User: What chemical problem does this site on ribose 5-phosphate isomerase B pose for an antibody Fv?

Target: MIYIGADHAGYNLKEELKKHLKELGYDFEDLGNKESEPQDDYPDFALKVAQKATETREKGIVICGTGIGSCIVANKVRGARAAAVWDEFTAIQSREHNDANILCLGGRVLDAGTAKKIVRLWLETKFSGEERHLRRIRKIKEIEK

Starting heavy and light chains: VH: QVQLQESGPGLVKPSETLSLTCTVSGFPVRSYNSHWVRQAPGKGLEWLGVIRSTGVLKYNTPFTSRLTISVDTSKNQFSLKLSSVTAADTAVYYCARDFTLAFDHWGQGTLVTVSS VL: EIVLTQSPDFQSVTPKEKVTITCRASQSVGYGLHWYQQKPDQSPKLLIKHISMLQSGIPSRFSGSGSGTDFTLTINSLEAEDAATYYCQQSDEYPYTFGQGTKLEIK

Co-folded model of the target and the binder:
Amino acid sequence: MIYIGADHAGYNLKEELKKHLKELGYDFEDLGNKESEPQDDYPDFALKVAQKATETREKGIVICGTGIGSCIVANKVRGARAAAVWDEFTAIQSREHNDANILCLGGRVLDAGTAKKIVRLWLETKFSGEERHLRRIRKIKEIEK
Amino acid sequence: QVQLQESGPGLVKPSETLSLTCTVSGFPVRSYNSHWVRQAPGKGLEWLGVIRSTGVLKYNTPFTSRLTISVDTSKNQFSLKLSSVTAADTAVYYCARDFTLAFDHWGQGTLVTVSS
Amino acid sequence: EIVLTQSPDFQSVTPKEKVTITCRASQSVGYGLHWYQQKPDQSPKLLIKHISMLQSGIPSRFSGSGSGTDFTLTINSLEAEDAATYYCQQSDEYPYTFGQGTKLEIK
């Protein structure tokens, strides 16, 4: 199960990515916005996605204008490790090194083709499990205590 | 240790079905994408298809009508069936897993000869 | 279908020389380009994933570079054990495809 959300700036890209997730065989839940509403606020959707993903120990995808704001919001949720990703390399590294569980994308920055490659790669990259990365993740978890 | 190992008959008659099993250890077969790749004698590598961890199947175009890939999670195995074989299907067959869309672990390969 | 064309098909090389192998894709493959080494009677071994990410246990004399459609595998100081066939592979779209291979032999 993958939780996905977007504000108005990410709405069109979210709808493209839902089609892509279905094609790849992933189950997903759209936590909104379910229509393009120009006055909506990205924190509302970033919070819902981060909370649901962490509570269920699943992954989340949040899209706003640049991905930066949603990443900030998602990282306020205990247990969330959100990554703002803009290319294939950062998609890989956020998984292999950081065990990121929330993917944050910029709907005004990324075209649909690039975003689809990022999402596929991010979902199909496993955490490396190397001790140096585990140690750093433990330090991140200590901050949340 | 992550390991994959192919097993099955090394000789198959023309028009029959080639059947191979890949036994996987060190990881659950359901957690990764499971691929089959072959190599005809003296030739390059040819991707045959994948069963994704999600259950989605993708086959290389020439094999769409003849190829079946399946998984048995209780035995930690995945399998290949290629029907209506000819001499052109003589090859070393590899199973492989995909980590970050690259094949990080491969089986040892098994030669299958299609001969009368 | 994305065609990968390697160059050269074959190269006879002297130990300690720098070797380059190129892979050209018929369309952009983004970061979905990987390199494998195959020694005689062995299965392929992943050397480099995603253009330049060297795999654990692979000697640092191996490196990868490139972008878009043009990619290079480099062996900075060839050792005798590097005699093998090298393949590029793309994972950008199905069907996955391999280059035709480049065979390196030691003089």

Reply: Its helices and loops mix charged side chains, including Lys117, Arg120, Glu124 and Lys126, with hydrophobic ones such as Leu24, Phe89 and Ile92. A binder must cover the greasy parts while giving partners to the polar groups it takes out of water. Every structure and effect described here is computed, not measured. Numbering is sequential along each chain, with no antibody scheme, and each step alters the template, the best design so far.

User: Heavy-chain Arg52, in CDR-H2, forms a salt bridge with target Glu124 and a hydrogen bond to the Leu24 backbone. Does the Fv bind better with R52F?

Reply: No, it is predicted to be far worse. No reliable pose emerges, so the new contacts are unknown, but phenylalanine can supply neither polar interaction.

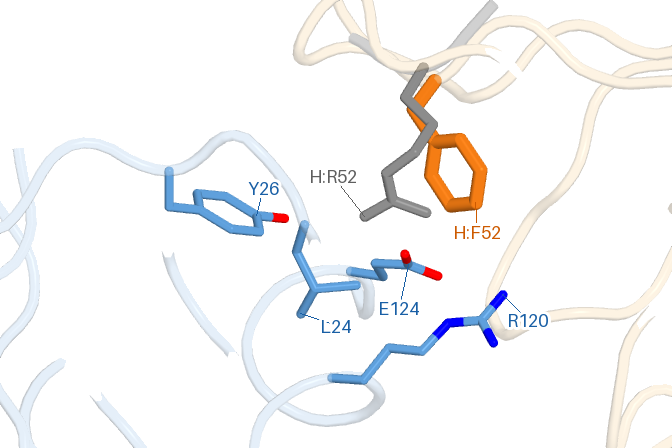
Heavy-chain R52F, with the old side chain gray, the new one orange, and target Leu24, Tyr26, Arg120 and Glu124 blue. In every panel, a dashed line is a polar contact in that particular model; only those that persist from model to model count as bonds in the text.

User: Light-chain His50, in CDR-L2, rests against target Ile92. Does H50W improve binding?

Reply: No, it makes predicted binding much worse. The Fv cannot be placed with confidence; perhaps the larger ring lacks room.

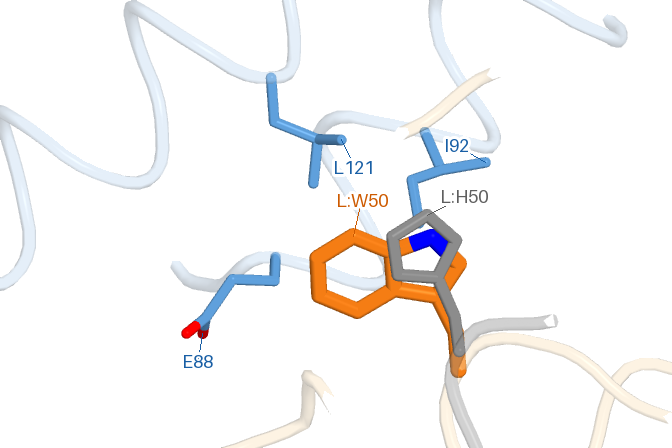
Light-chain H50W with target Glu88, Ile92 and Leu121.

User: Light-chain Asp92, in CDR-L3, pairs with target Lys117 but lies near the like-charged Glu88. Is binding better after D92F, or not?

Reply: It is predicted to be far worse, again without a trustworthy pose. Losing the salt bridge may outweigh any relief from repulsion.

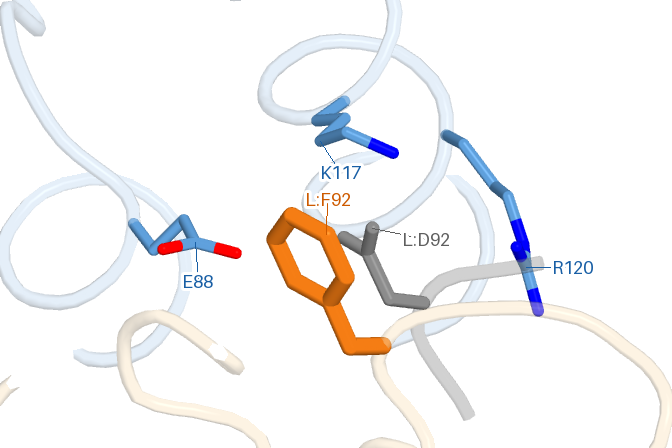
Light-chain D92F with target Glu88, Lys117 and Arg120.

User: Heavy-chain Ser53, in CDR-H2, makes no consistent target contact. Is the binder improved by S53K?

Reply: It appears so in the prediction, and S53K joins the template. Lysine lies against target Tyr26 and hydrogen-bonds to the Leu123 backbone. Its longer reach probably compensates for approaching the target's positive Lys126.

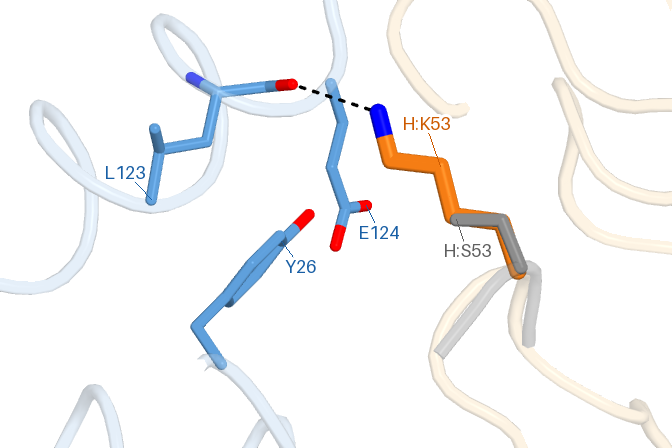
Heavy-chain S53K with target Tyr26, Leu123 and Glu124.

User: Heavy-chain Phe99, in CDR-H3, leans on target Lys126. Does F99N do anything to binding at all?

Reply: Yes, it greatly strengthens predicted binding and is carried forward. Asparagine still touches Lys126 and adds a hydrogen bond to its backbone, suggesting that a compact polar group fits here. Elsewhere, light-chain Tyr94 gains a hydrogen bond to target Arg120, while light-chain Asp92 loses one to Arg120 and heavy-chain Thr100 loses one to target Glu96.

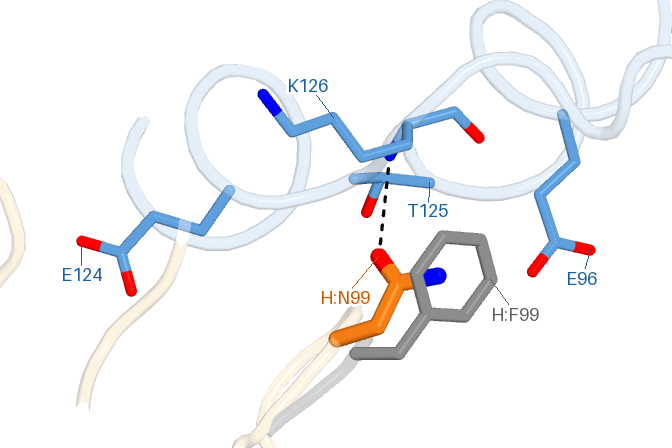
Heavy-chain F99N with target Glu96, Glu124, Thr125 and Lys126.

User: Heavy-chain Lys53 now reaches target Tyr26 and Leu123. Any binding benefit from K53Q?

Reply: No predicted benefit and no harm, so lysine stays. Glutamine hydrogen-bonds to target Tyr26 and Lys126 instead. Length and polarity seem to matter more than charge.

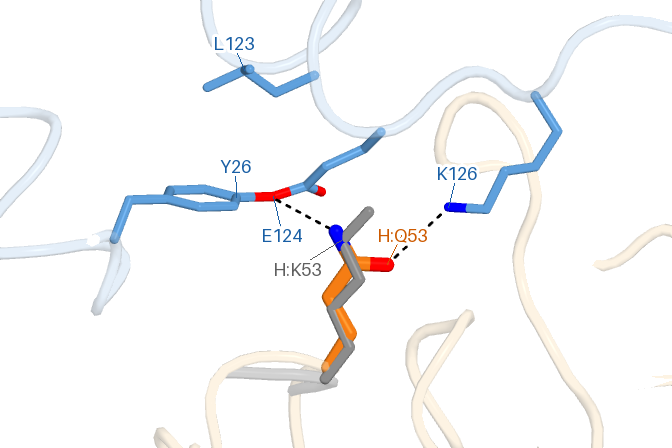
Heavy-chain K53Q with target Tyr26, Leu123, Glu124 and Lys126.

User: Heavy-chain Arg52 holds target Glu124 and Leu24, though close to the target's positive Arg120. Does the Fv bind better with R52Y?

Reply: No, modelled binding is worse. Tyrosine touches Leu24 and hydrogen-bonds to Arg120, but the salt bridge and backbone bond are gone, and CDR-H3 loses some packing. Both aromatic replacements suggest that arginine's polar contacts are worth the nearby like charge.

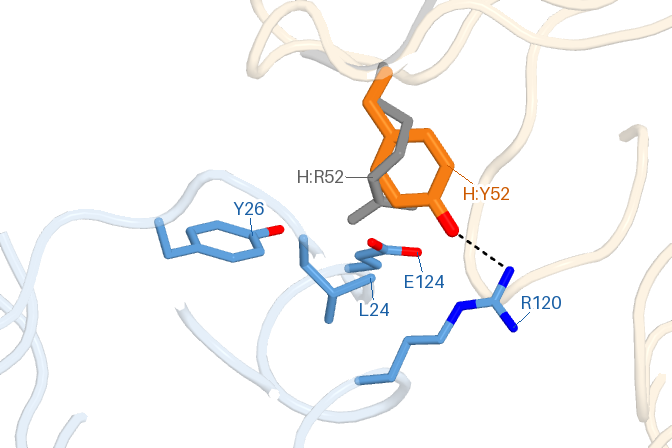
Heavy-chain R52Y with target Leu24, Tyr26, Arg120 and Glu124.

User: Heavy-chain Thr54, in CDR-H2, hydrogen-bonds to the target's Leu24 backbone and nestles against Leu24, Gly25 and Tyr26. Does T54R improve binding?

Reply: No, computed binding becomes far worse. Arginine still touches Gly25 and Tyr26, but both it and heavy-chain Arg52 lose hold of Leu24. The long side chain probably disturbs a close fit between the two surfaces.

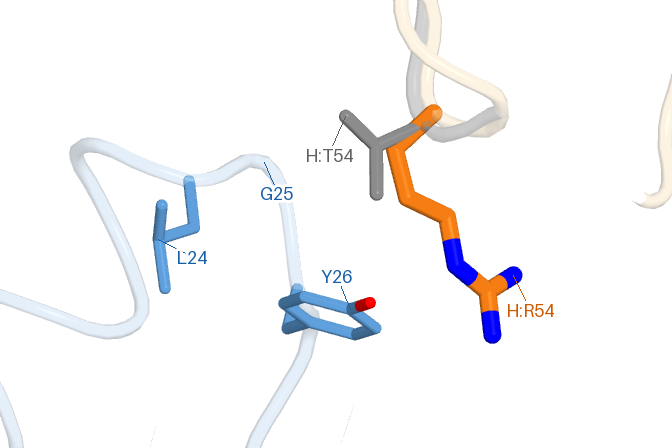
Heavy-chain T54R with target Leu24, Gly25 and Tyr26.

User: Heavy-chain Thr100, in CDR-H3, touches target Ile92, hydrogen-bonds to Thr125 and pairs backbone to backbone with Glu124. Is binding better after T100A, or not?

Reply: Better, yes, by prediction, and the template takes T100A. Alanine keeps the backbone bond and rests on Thr125, giving up the other hydrogen bond and the Ile92 contact. Light-chain His50 now reaches target Leu121, while light-chain Tyr31 loses a hydrogen bond to target Glu88. A smaller residue may let the surfaces settle together, though the contacts alone do not explain the gain.

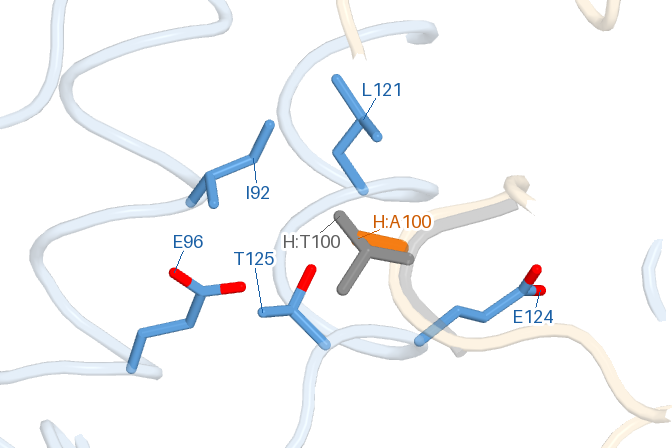
Heavy-chain T100A with target Ile92, Leu121, Glu124 and Thr125.

User: Heavy-chain Ser31, in CDR-H1, hydrogen-bonds through its backbone to target Lys126. Is the binder improved by S31E?

Reply: It appears not; predicted binding is about the same, and serine stays. Glutamate keeps that bond and adds a salt bridge to Lys126, whose value may be offset by the cost of shedding water.

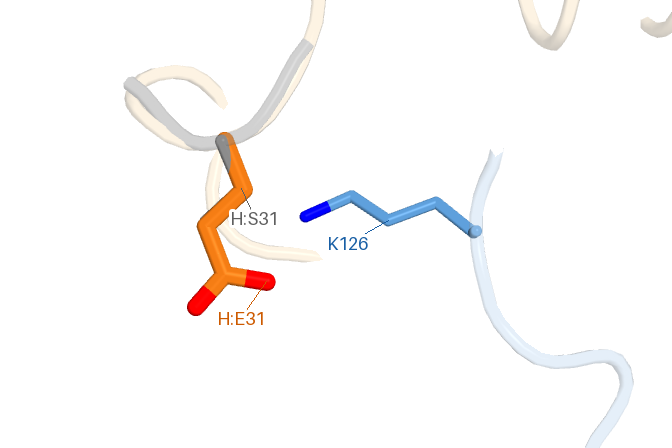
Heavy-chain S31E with target Lys126.

User: Heavy-chain Thr54 still sits against target Leu24, Gly25 and Tyr26. Does T54H do anything to binding?

Reply: Yes, it weakens modelled binding. Histidine touches Gly25 and Tyr26 but loses Leu24, including the backbone bond. Heavy-chain Arg52 also loses its packing there, although heavy-chain Lys53 gains a hydrogen bond to Tyr26. Bulk again seems unwelcome.

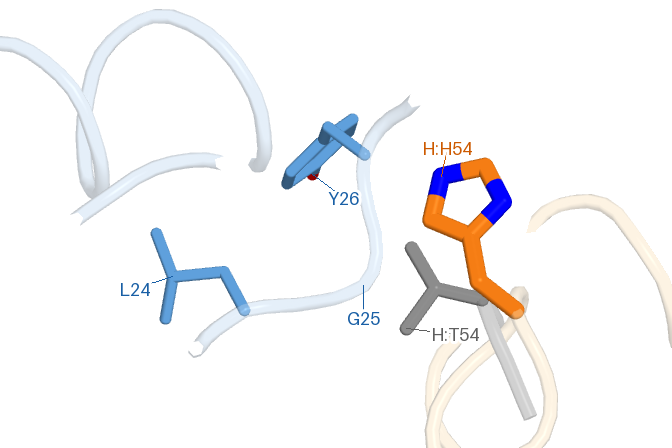
Heavy-chain T54H with target Leu24, Gly25 and Tyr26.

User: Light-chain Met53, in CDR-L2, covers target Phe89 and Ile92. Any binding benefit from M53L?

Reply: Neither benefit nor harm is predicted, so methionine remains. Leucine covers the same pair, and this hydrophobic patch apparently accepts either shape.

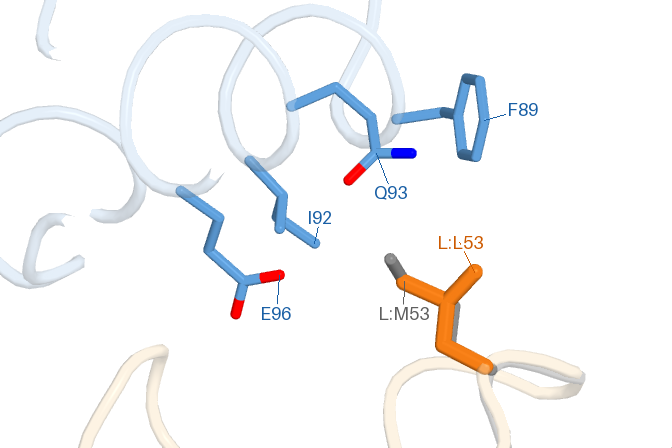
Light-chain M53L with target Phe89, Ile92, Gln93 and Glu96.

User: Heavy-chain Asn99 touches target Lys126 and bonds to its backbone. Does the Fv bind better with N99D?

Reply: No, it is expected to bind about the same, and asparagine stays. Aspartate makes both contacts, so their shared size and ability to accept a hydrogen bond probably count more than charge.

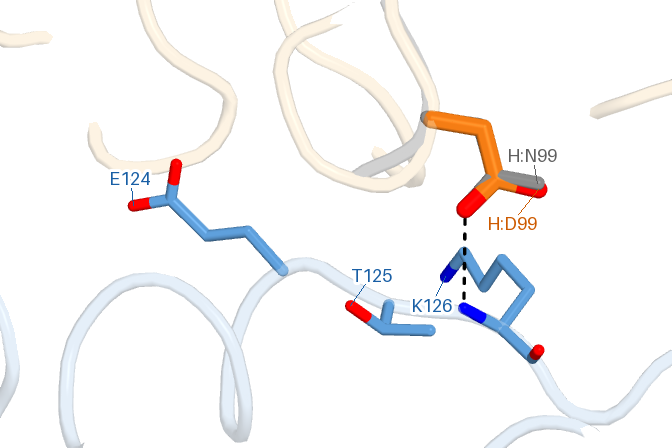
Heavy-chain N99D with target Glu124, Thr125 and Lys126.

User: Heavy-chain Thr54 combines its bond to target Leu24 with packing from Leu24 to Tyr26. Does T54N improve binding?

Reply: No, it makes predicted binding worse. Asparagine hydrogen-bonds to the Leu24 and Gly25 backbones but loses the packing. Heavy-chain Arg52 no longer rests on Leu24, and light-chain bonds to target Arg120 rearrange. Together with the arginine and histidine results, this suggests that threonine's snug shape matters as well as its hydroxyl.

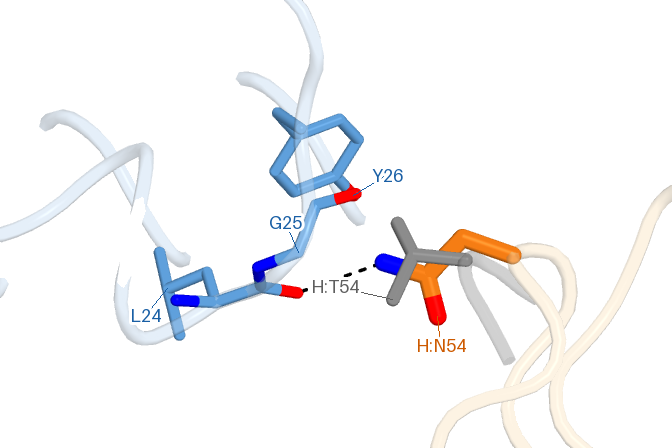
Heavy-chain T54N with target Leu24, Gly25 and Tyr26.

User: Heavy-chain Asn99 still has its packing and backbone bond at target Lys126. Is binding better after N99Y, or not?

Reply: It is computed to be far worse. Tyrosine keeps both contacts, touches target Thr125 and hydrogen-bonds to Glu96. However, heavy-chain Ser31 loses its bond to Lys126, and heavy-chain Leu101 comes away from target Glu124. Like phenylalanine, the ring may be too bulky here, whatever contacts it makes itself.

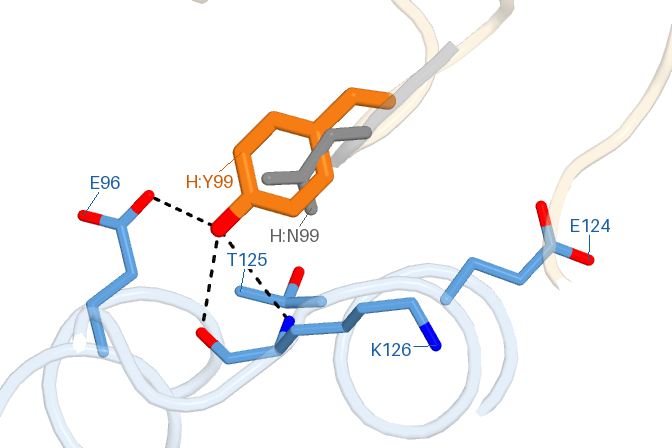
Heavy-chain N99Y with target Glu96, Glu124, Thr125 and Lys126.

User: Which design comes out best?

Reply: The template carrying heavy-chain S53K, F99N and T100A. It is predicted to bind far better than the start, with a confidently modelled interface.

Its sequences: VH: QVQLQESGPGLVKPSETLSLTCTVSGFPVRSYNSHWVRQAPGKGLEWLGVIRKTGVLKYNTPFTSRLTISVDTSKNQFSLKLSSVTAADTAVYYCARDNALAFDHWGQGTLVTVSS VL: EIVLTQSPDFQSVTPKEKVTITCRASQSVGYGLHWYQQKPDQSPKLLIKHISMLQSGIPSRFSGSGSGTDFTLTINSLEAEDAATYYCQQSDEYPYTFGQGTKLEIK

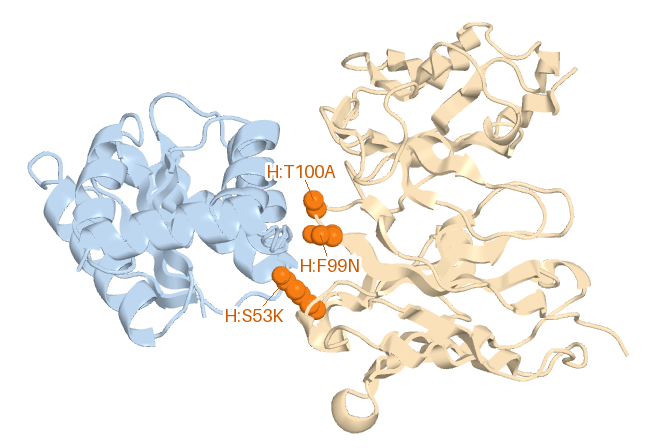
The whole final complex, with the target pale blue, the binder pale orange and side chains that differ from the start as orange spheres.

User: What does this target want from a binder?

Reply: The predictions favor a heavy chain that meets the target's exposed backbone closely. In CDR-H2, that means Arg52 for target Glu124 and Leu24, a long polar residue such as lysine or glutamine at 53, and Thr54 against the target's Leu24 to Tyr26 stretch. In CDR-H3, they favor asparagine or aspartate at 99 for target Lys126, and a small alanine at 100.

On the light chain, they favor keeping Asp92 for target Lys117, with His50 and either methionine or leucine at 53 over the hydrophobic patch. Light-chain Tyr94 and Tyr96 bond to target Arg120, though no step tests them.

They argue against aromatics at heavy-chain 52 and 99, larger residues at heavy-chain 54, tryptophan at light-chain 50 and phenylalanine at light-chain 92. An added contact seems to help only when the surrounding fit holds, and not always then.